# Recognition of a Spirochaetota zinc/iron-chelating domain-containing protein by a minibinder

Target, a zinc/iron-chelating domain-containing protein from Spirochaetota (possibly a single domain of it): MHELTQEEIITKLEKRDFKCQQCSRCCRKEPGIVMLTEEDFENARRNLEMTAKDFLSQCCREVYRDSETLVGLIEKKNYDCIFWSDGCIIYEDRPLQCRTFPFWPYLVEDDDAWFYEKNRCPGLNKPGTFTTEQKLDFYNKENDAVYKKWPAKN

Starting minibinder: MDEERVERLFRSQRSEVRRFFVMRPFIAQMGEYDPDLQDEAYRYAREGEFEKAMELVREFIRRMRRAQ

Folding the sequences together gives this model.
Amino acid sequence: MHELTQEEIITKLEKRDFKCQQCSRCCRKEPGIVMLTEEDFENARRNLEMTAKDFLSQCCREVYRDSETLVGLIEKKNYDCIFWSDGCIIYEDRPLQCRTFPFWPYLVEDDDAWFYEKNRCPGLNKPGTFTTEQKLDFYNKENDAVYKKWPAKN
Amino acid sequence: MDEERVERLFRSQRSEVRRFFVMRPFIAQMGEYDPDLQDEAYRYAREGEFEKAMELVREFIRRMRRAQ
């Protein structure tokens, strides 16, 4: 499979409309596998007025990805995100992963991925207000994200 | 639902987490037909057992094809 040029990515983004329908499917009843950057971790814990130690132990879990162990958010027993409570309680400080959806590289780059994602998210292909430049910013931020590694045991 | 397109999409992903993200629309659909299968797939994914979750997605796709 051939890597897309920036021009090809921009062309894909121009065709990708999105408007959140507030259905809560991205936060509820399925594992979000929400990985946190260092910035996401700090923003969320400050929003909740928690120390780093308490936030890690009470709100985070290990996420295994290939050969890494990363910091992610806890899913409840029913797979709801820990921060879902009639809305996201940290909405203004949502993790990068949540803020950039659906303009993630694999969804933008692959027409089949986008096509099938509509079965899960009703906001795909709805007329939205994001400019192509804003969509590209989301794409690049997710593509360049460096996720926080789970602390080494001491 | 085209098993070959889904398999290609799954195999083309660069990481295990992206493979799970690709599977999520199909696992979501399972809930309409077999909630227990859906829960099993979600349990595998939460534990990082993405290939096992994909086997359940393949089973679901084949089951839906037979029902047509």

Every structure and every effect on binding described here comes from computation, not experiment.

## Helix 1 and the target's acidic patch

The first variant, L9R/E16K, alters the starting design, which serves as the initial template. Binder L9 lies against target D110, D112, A113 and Y116, while E16 exchanges backbone hydrogen bonds with target D66. The variant is predicted to bind far more loosely, and no reliable complex emerges. Although both new charges face acidic residues, losing leucine's nonpolar packing may outweigh any attraction.

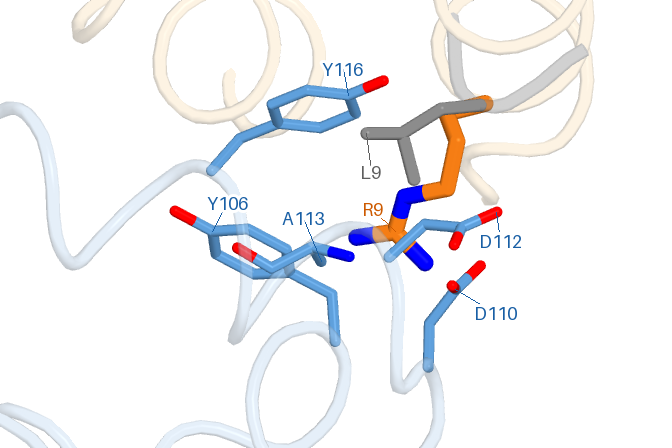
L9R overlaid on the template's pose near target D110, D112, A113 and Y116, with the old side chain gray, the new one orange and target residues blue. In every panel, a dashed line is a polar contact in that particular model; only those that persist from model to model count as bonds in the text.

In S12D/P25K, binder S12 only grazes target M1 and D110, whereas P25 in helix 2 rests on target Y116, E117 and R120. This variant shows much poorer predicted binding and cannot be placed with confidence. Like charges offer a possible explanation, since aspartate would approach target D110 and lysine target R120.

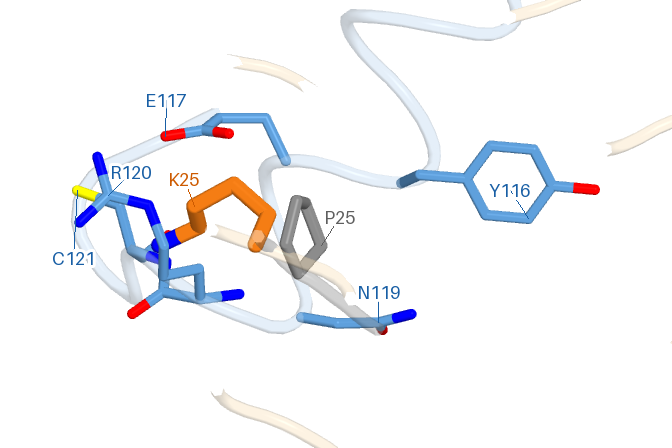
P25K overlaid on the template's pose beside target Y116, E117 and R120.

S12K/R46L changes the same serine together with binder R46 in helix 3, which forms a salt bridge with target E75 and touches Y79 but sits near the like-charged R61. The model expects binding to rise. K12 now pairs with target D110, and L46 settles against target P31 and Y79. The added ion pair, relief of repulsion or both could be responsible. This variant becomes the template.

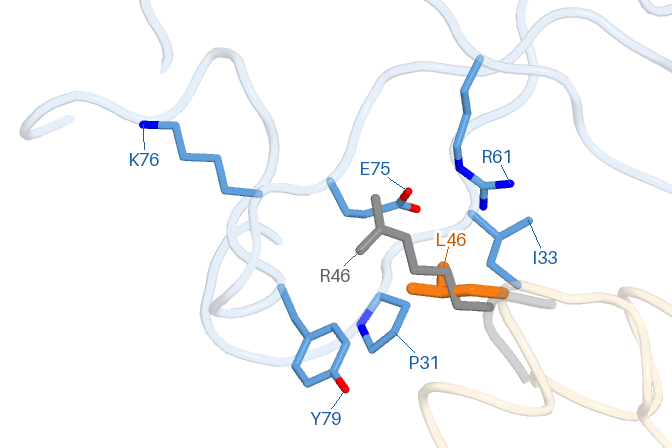
R46L among target P31, R61, E75 and Y79.

## Helices 2 and 3 along the target's P31 loop

V17D/R24H/L46V changes binder V17, nestled against target I33, M35 and R65; R24, which pairs with target E30 and leans on R120; and L46, on target P31 and Y79. Binding is likely to be far looser than the template's. D17 retains only target M35, H24 loses the salt bridge, and V46 moves toward target I33, R61 and Y64. Placing a carboxylate on a largely nonpolar surface is a plausible cost.

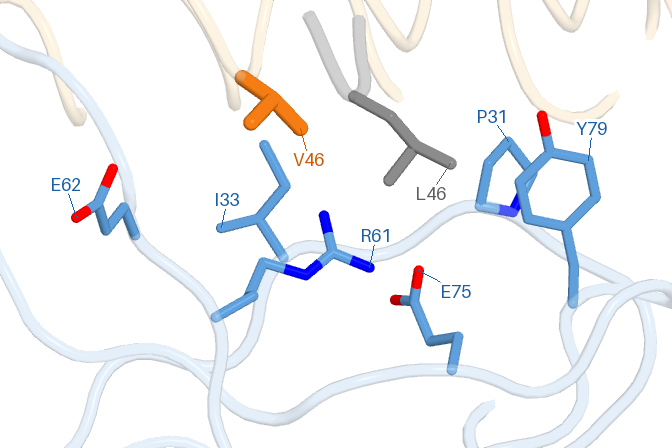
L46V with target P31, I33, R61 and Y79.

P25A/L46R/L56A replaces binder P25, which touches target Y116 and R120, restores arginine in place of the leucine on target P31 and Y79, and shortens L56, which has no lasting target contact. The variant shows poorer predicted binding. A25 scarcely reaches the target, and R46 lies against target R61 without regaining its salt bridge to E75. Lost packing and renewed repulsion may both contribute.

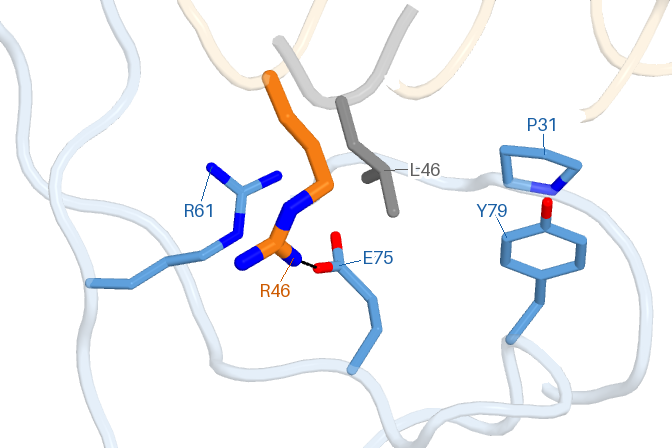
L46R near target P31, R61, E75 and Y79.

R14L/S15E/L46D combines changes at binder loop residues R14 and S15, which brush target D66 and, for S15, R65, with another replacement of the leucine on target P31 and Y79. The model expects binding to fall steeply and finds no dependable arrangement. Aspartate would give up leucine's packing and bring negative charge near target E75, although the loop changes may also matter.

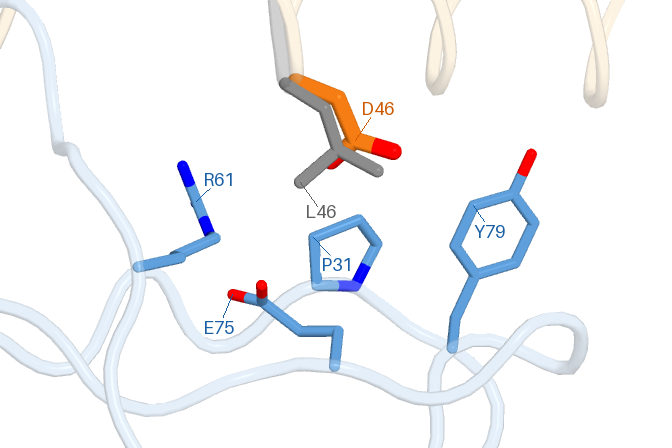
L46D overlaid on the template's pose near target P31, R61, E75 and Y79.

R24T/F50Y replaces the binder arginine that spans target E30 and R120, and adds a hydroxyl to F50 in helix 4, which skims target I33 and Y64. Binding is likely much looser. T24 hydrogen-bonds to target R120 and Y50 to the backbone of target Y64, but position 24 loses target E30 and binder F21 loses target W104. The new hydrogen bonds apparently cannot repay those losses.

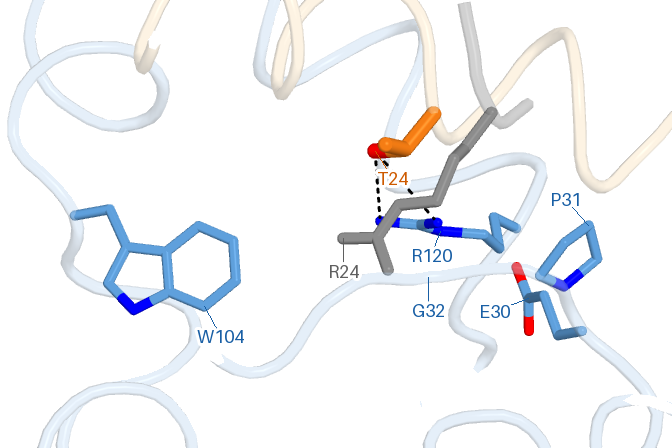
R24T beside target E30, P31 and R120.

R5W/F20L/V22N involves binder R5, lightly touching target D112 and Y116; F20, on target I33; and V22, on target Y106. The variant shows far poorer predicted binding, without a trustworthy pose. Shrinking one nonpolar contact and making another polar could undermine helix 2, but the bulky tryptophan's effect cannot be separated from theirs.

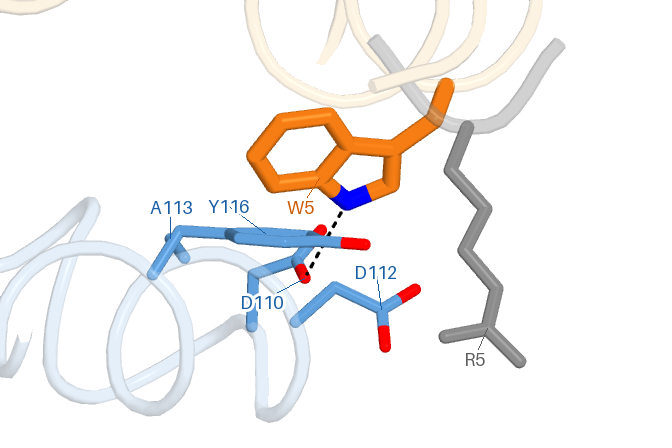
R5W near target D110, D112 and Y116.

## The contacts around target D66 and R120

E16S/P25A/R66A changes binder E16, hydrogen-bonded to target D66 despite their shared charge; P25, against target Y116 and R120; and binder R66, which makes no steady contact. The model expects binding to fall. S16 and A25 only graze the target, and binder V17 slips off target M35. Removing the repulsion at position 16 seems insufficient when the hydrogen bonds go too.

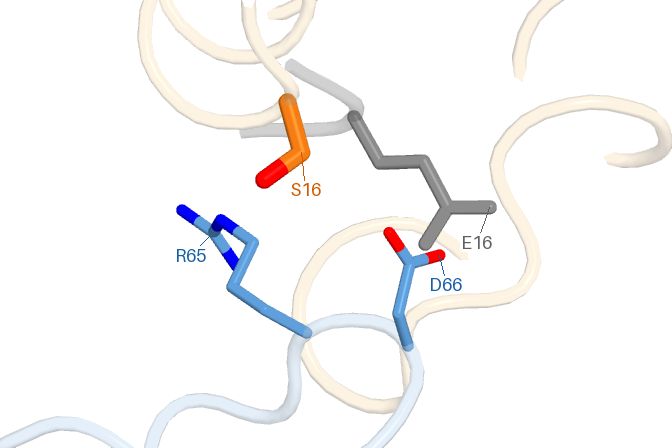
E16S beside target R65 and D66, with the old binder overlaid on the new pose.

S15D/E16S/L46Y brings that serine change together with replacements of binder S15, at the edge of target R65 and D66, and L46, on target P31 and Y79. The binder is likely tighter than the template. D15 forms a salt bridge with target R65, and S16 now keeps the backbone hydrogen bonds to target D66, which also pairs with binder R19. Y46 spreads over target R61, E75 and Y79. Better charge matching and a broader aromatic surface may share the credit, and all three changes carry forward.

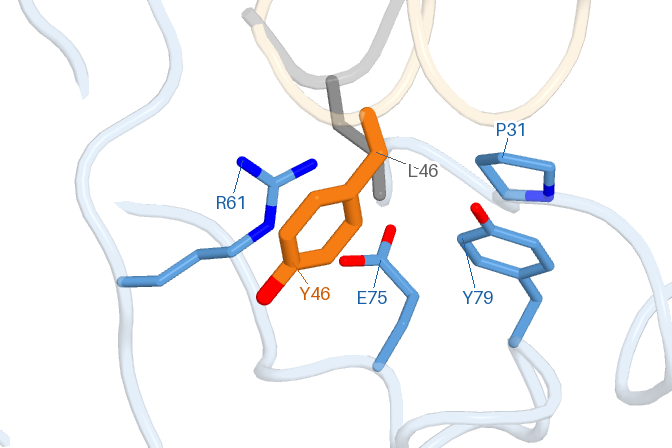
L46Y among target P31, R61, E75 and Y79.

R18A/R24H/P25M alters three helix 2 residues: R18 lies on target Y106 and pairs with E142, R24 leans on target R120, and P25 touches target Y116 and E117. The variant shows much poorer predicted binding. H24 hydrogen-bonds to target E30 and R120, and M25 reaches target Y106 and A113, but A18 loses contact and binder L9 leaves target D112 and Y116. Methionine's bulk may displace helix 1, adding to the loss of R18.

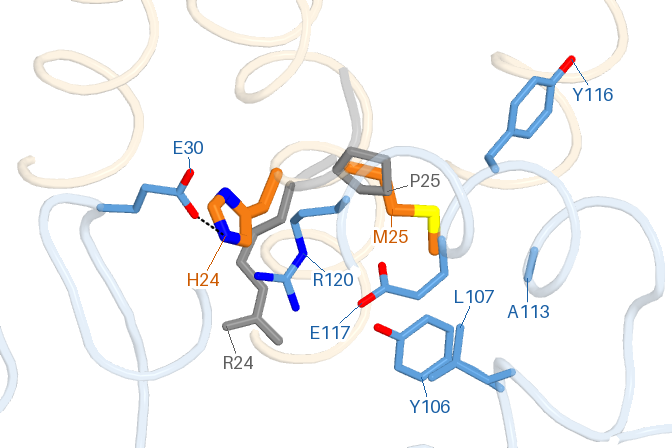
P25M and R24H among target E30, Y106, Y116, E117 and R120.

P25A/Q29K/M30I changes that proline along with binder Q29, which just reaches target N119, and M30, which has no stable target contact. The model expects binding to rise. A25 fits against target Y116 and R120 with a backbone hydrogen bond to N119, K29 lies on target N119, and binder F20 gains target P31 and G32. The salt bridges of binder D15 and R18 lapse, so closer packing probably drives the gain. P25A also appears in two weaker variants, suggesting that its value depends on its partners. This combination becomes the template.

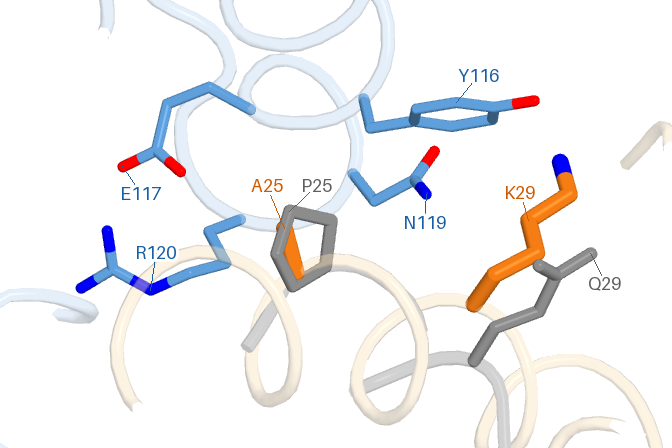
P25A and Q29K beside target Y116, N119 and R120.

R14E/S16Y/F26I changes binder R14, barely in reach of target D66; S16, hydrogen-bonded to the backbone of target Y64 and D66; and F26, on target Y116. Binding is likely looser. I26 keeps its contact and E14 remains peripheral, but Y16 loses the hydrogen bonds, and the salt bridges of binder R8 and R19 disappear. Tyrosine may be too large for serine's close approach to the backbone.

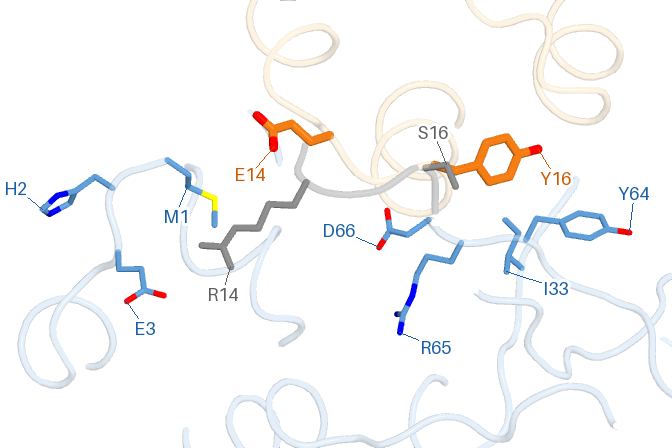
S16Y and R14E near target I33, Y64, R65 and D66.

## The nonpolar center and its borders

D2N/F21M/R24W affects binder D2, at the fringe of target Y116; F21, set against target I33, W104 and Y106; and R24, which touches target R120 and hydrogen-bonds to the backbone of P31. The variant shows far poorer predicted binding. The binder shifts, with M21 on target M35, W104 and E142, W24 over target P31, G32 and I33, and N2 out of contact. Losing one ring and inserting a larger one nearby probably spoils the fit.

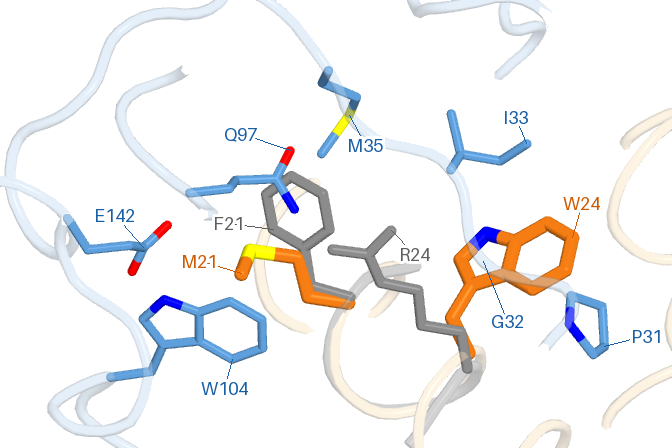
F21M and R24W among target P31, I33, M35 and W104, with the old binder overlaid on the new pose.

V17I/V22I enlarges binder V17, on target I33, M35 and R65, and V22, now just touching target Y106. The model expects binding to fall. I17 keeps the same partners and I22 packs against target Y106 and A113, yet binder S16 and R19 lose their bonds to target D66. Even one extra carbon at each site may push the start of helix 2 out of position.

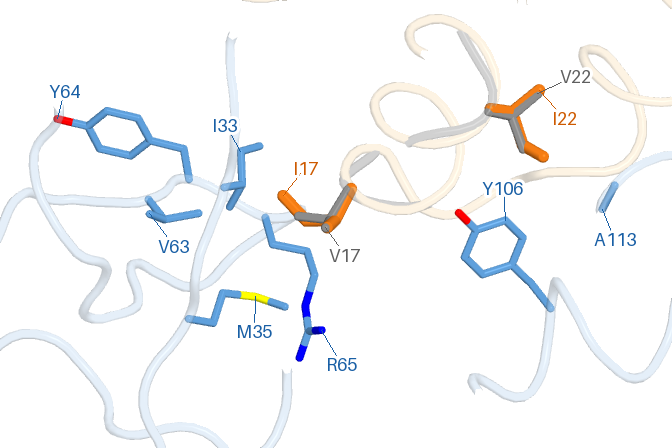
V17I and V22I with target I33, M35, R65, Y106 and A113.

M1A/V17Q/Y42E replaces binder M1, on target Y116; the same V17; and Y42 in helix 3, which covers target E30 and P31 and hydrogen-bonds to E30. Binding is likely far looser, and no convincing complex forms. Glutamine would bring a polar group to a nonpolar patch, while glutamate would face the like charge of target E30.

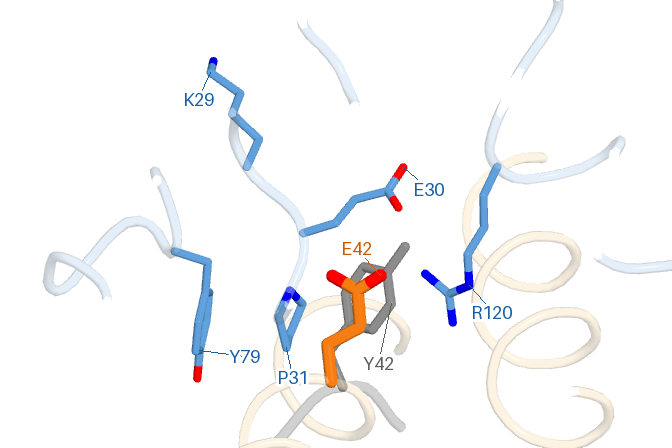
Y42E near target K29, E30, P31 and Y79.

L9F/S16V/V22M changes binder L9, against target D112 and A113; S16, bonded to the backbone of target Y64 and D66; and V22, beside target Y106. The variant shows poorer predicted binding. F9 adds target Y116, V16 touches target R65 and M22 lies on target Y106, but position 16's hydrogen bonds and binder R8's salt bridges vanish. The extra packing seems to come at the expense of polar anchors.

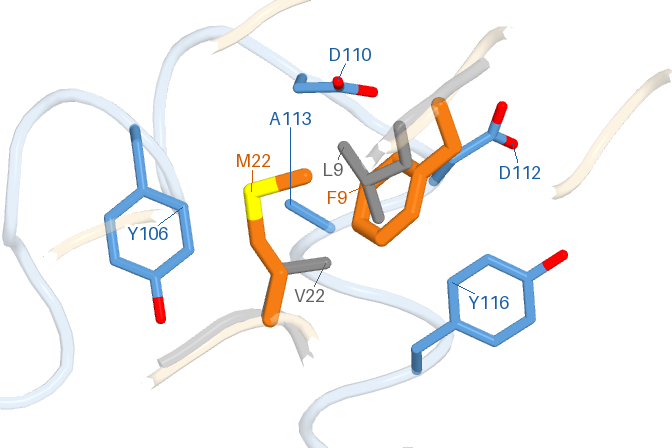
L9F and V22M near target Y106, D112, A113 and Y116.

V6T/A28P alters binder V6, which rests on target Y116, and A28, on target N119 and R120. The model expects binding to fall. P28 keeps alanine's partners, but T6 loses contact, and binder R8 no longer pairs with target D110 and D112. A polar group at position 6 may loosen helix 1, and proline may strain helix 2.

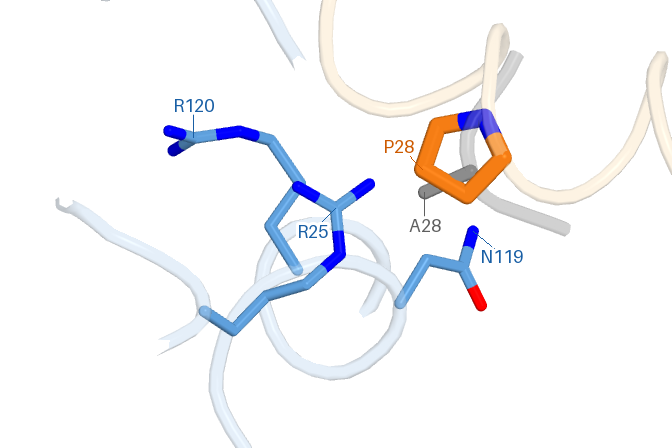
A28P beside target R25, N119 and R120.

## What the target favors

The best design is the template reached with P25A/Q29K/M30I. It differs from the start by S12K/S15D/E16S/P25A/Q29K/M30I/R46Y and is predicted to bind far better, with a confidently modelled interface.

Final sequence: MDEERVERLFRKQRDSVRRFFVMRAFIAKIGEYDPDLQDEAYRYAYEGEFEKAMELVREFIRRMRRAQ

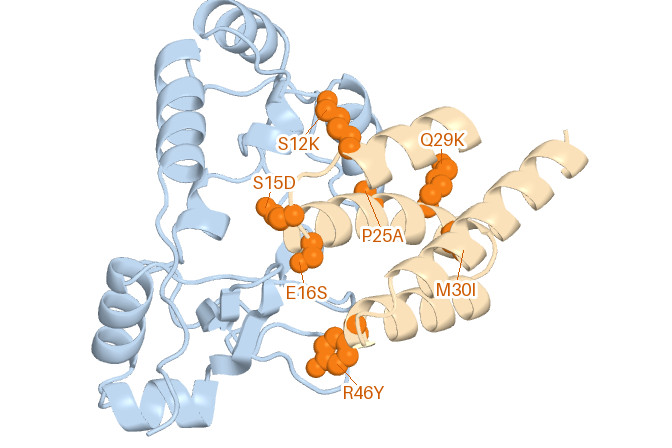
The final complex, with the target pale blue, the binder pale orange and side chains that differ from the start as orange spheres.

Because every variant combines changes, preferences at single positions remain inferences. The predictions favor a closely fitted nonpolar center, with binder V17 on target I33 and M35, F20 on target P31, G32 and I33, and F21 on target I33, W104 and Y106. On helix 1, they favor aliphatic V6 and L9 against target Y116 and A113, with basic R5, R8 and K12 facing target D110 and D112.

Near target R65 and D66, the preferred binder combination is acidic D15, small polar S16 and basic R19. Near target N119 and R120, it is compact A25 and A28 followed by K29. Binder R24 is worth keeping despite the nearby target R120, as every variant replacing it has much weaker predicted binding. On helix 3, tyrosines at 42 and 46 suit the surface formed by target E30, P31 and Y79.

The predictions disfavor polar residues at binder position 17, long side chains at 25, bulk at 16, and acids at 12, 42 or 46. Added contacts appear to be a poor trade when they cost the backbone hydrogen bonds at target D66 or the salt bridges to target D110 and D112.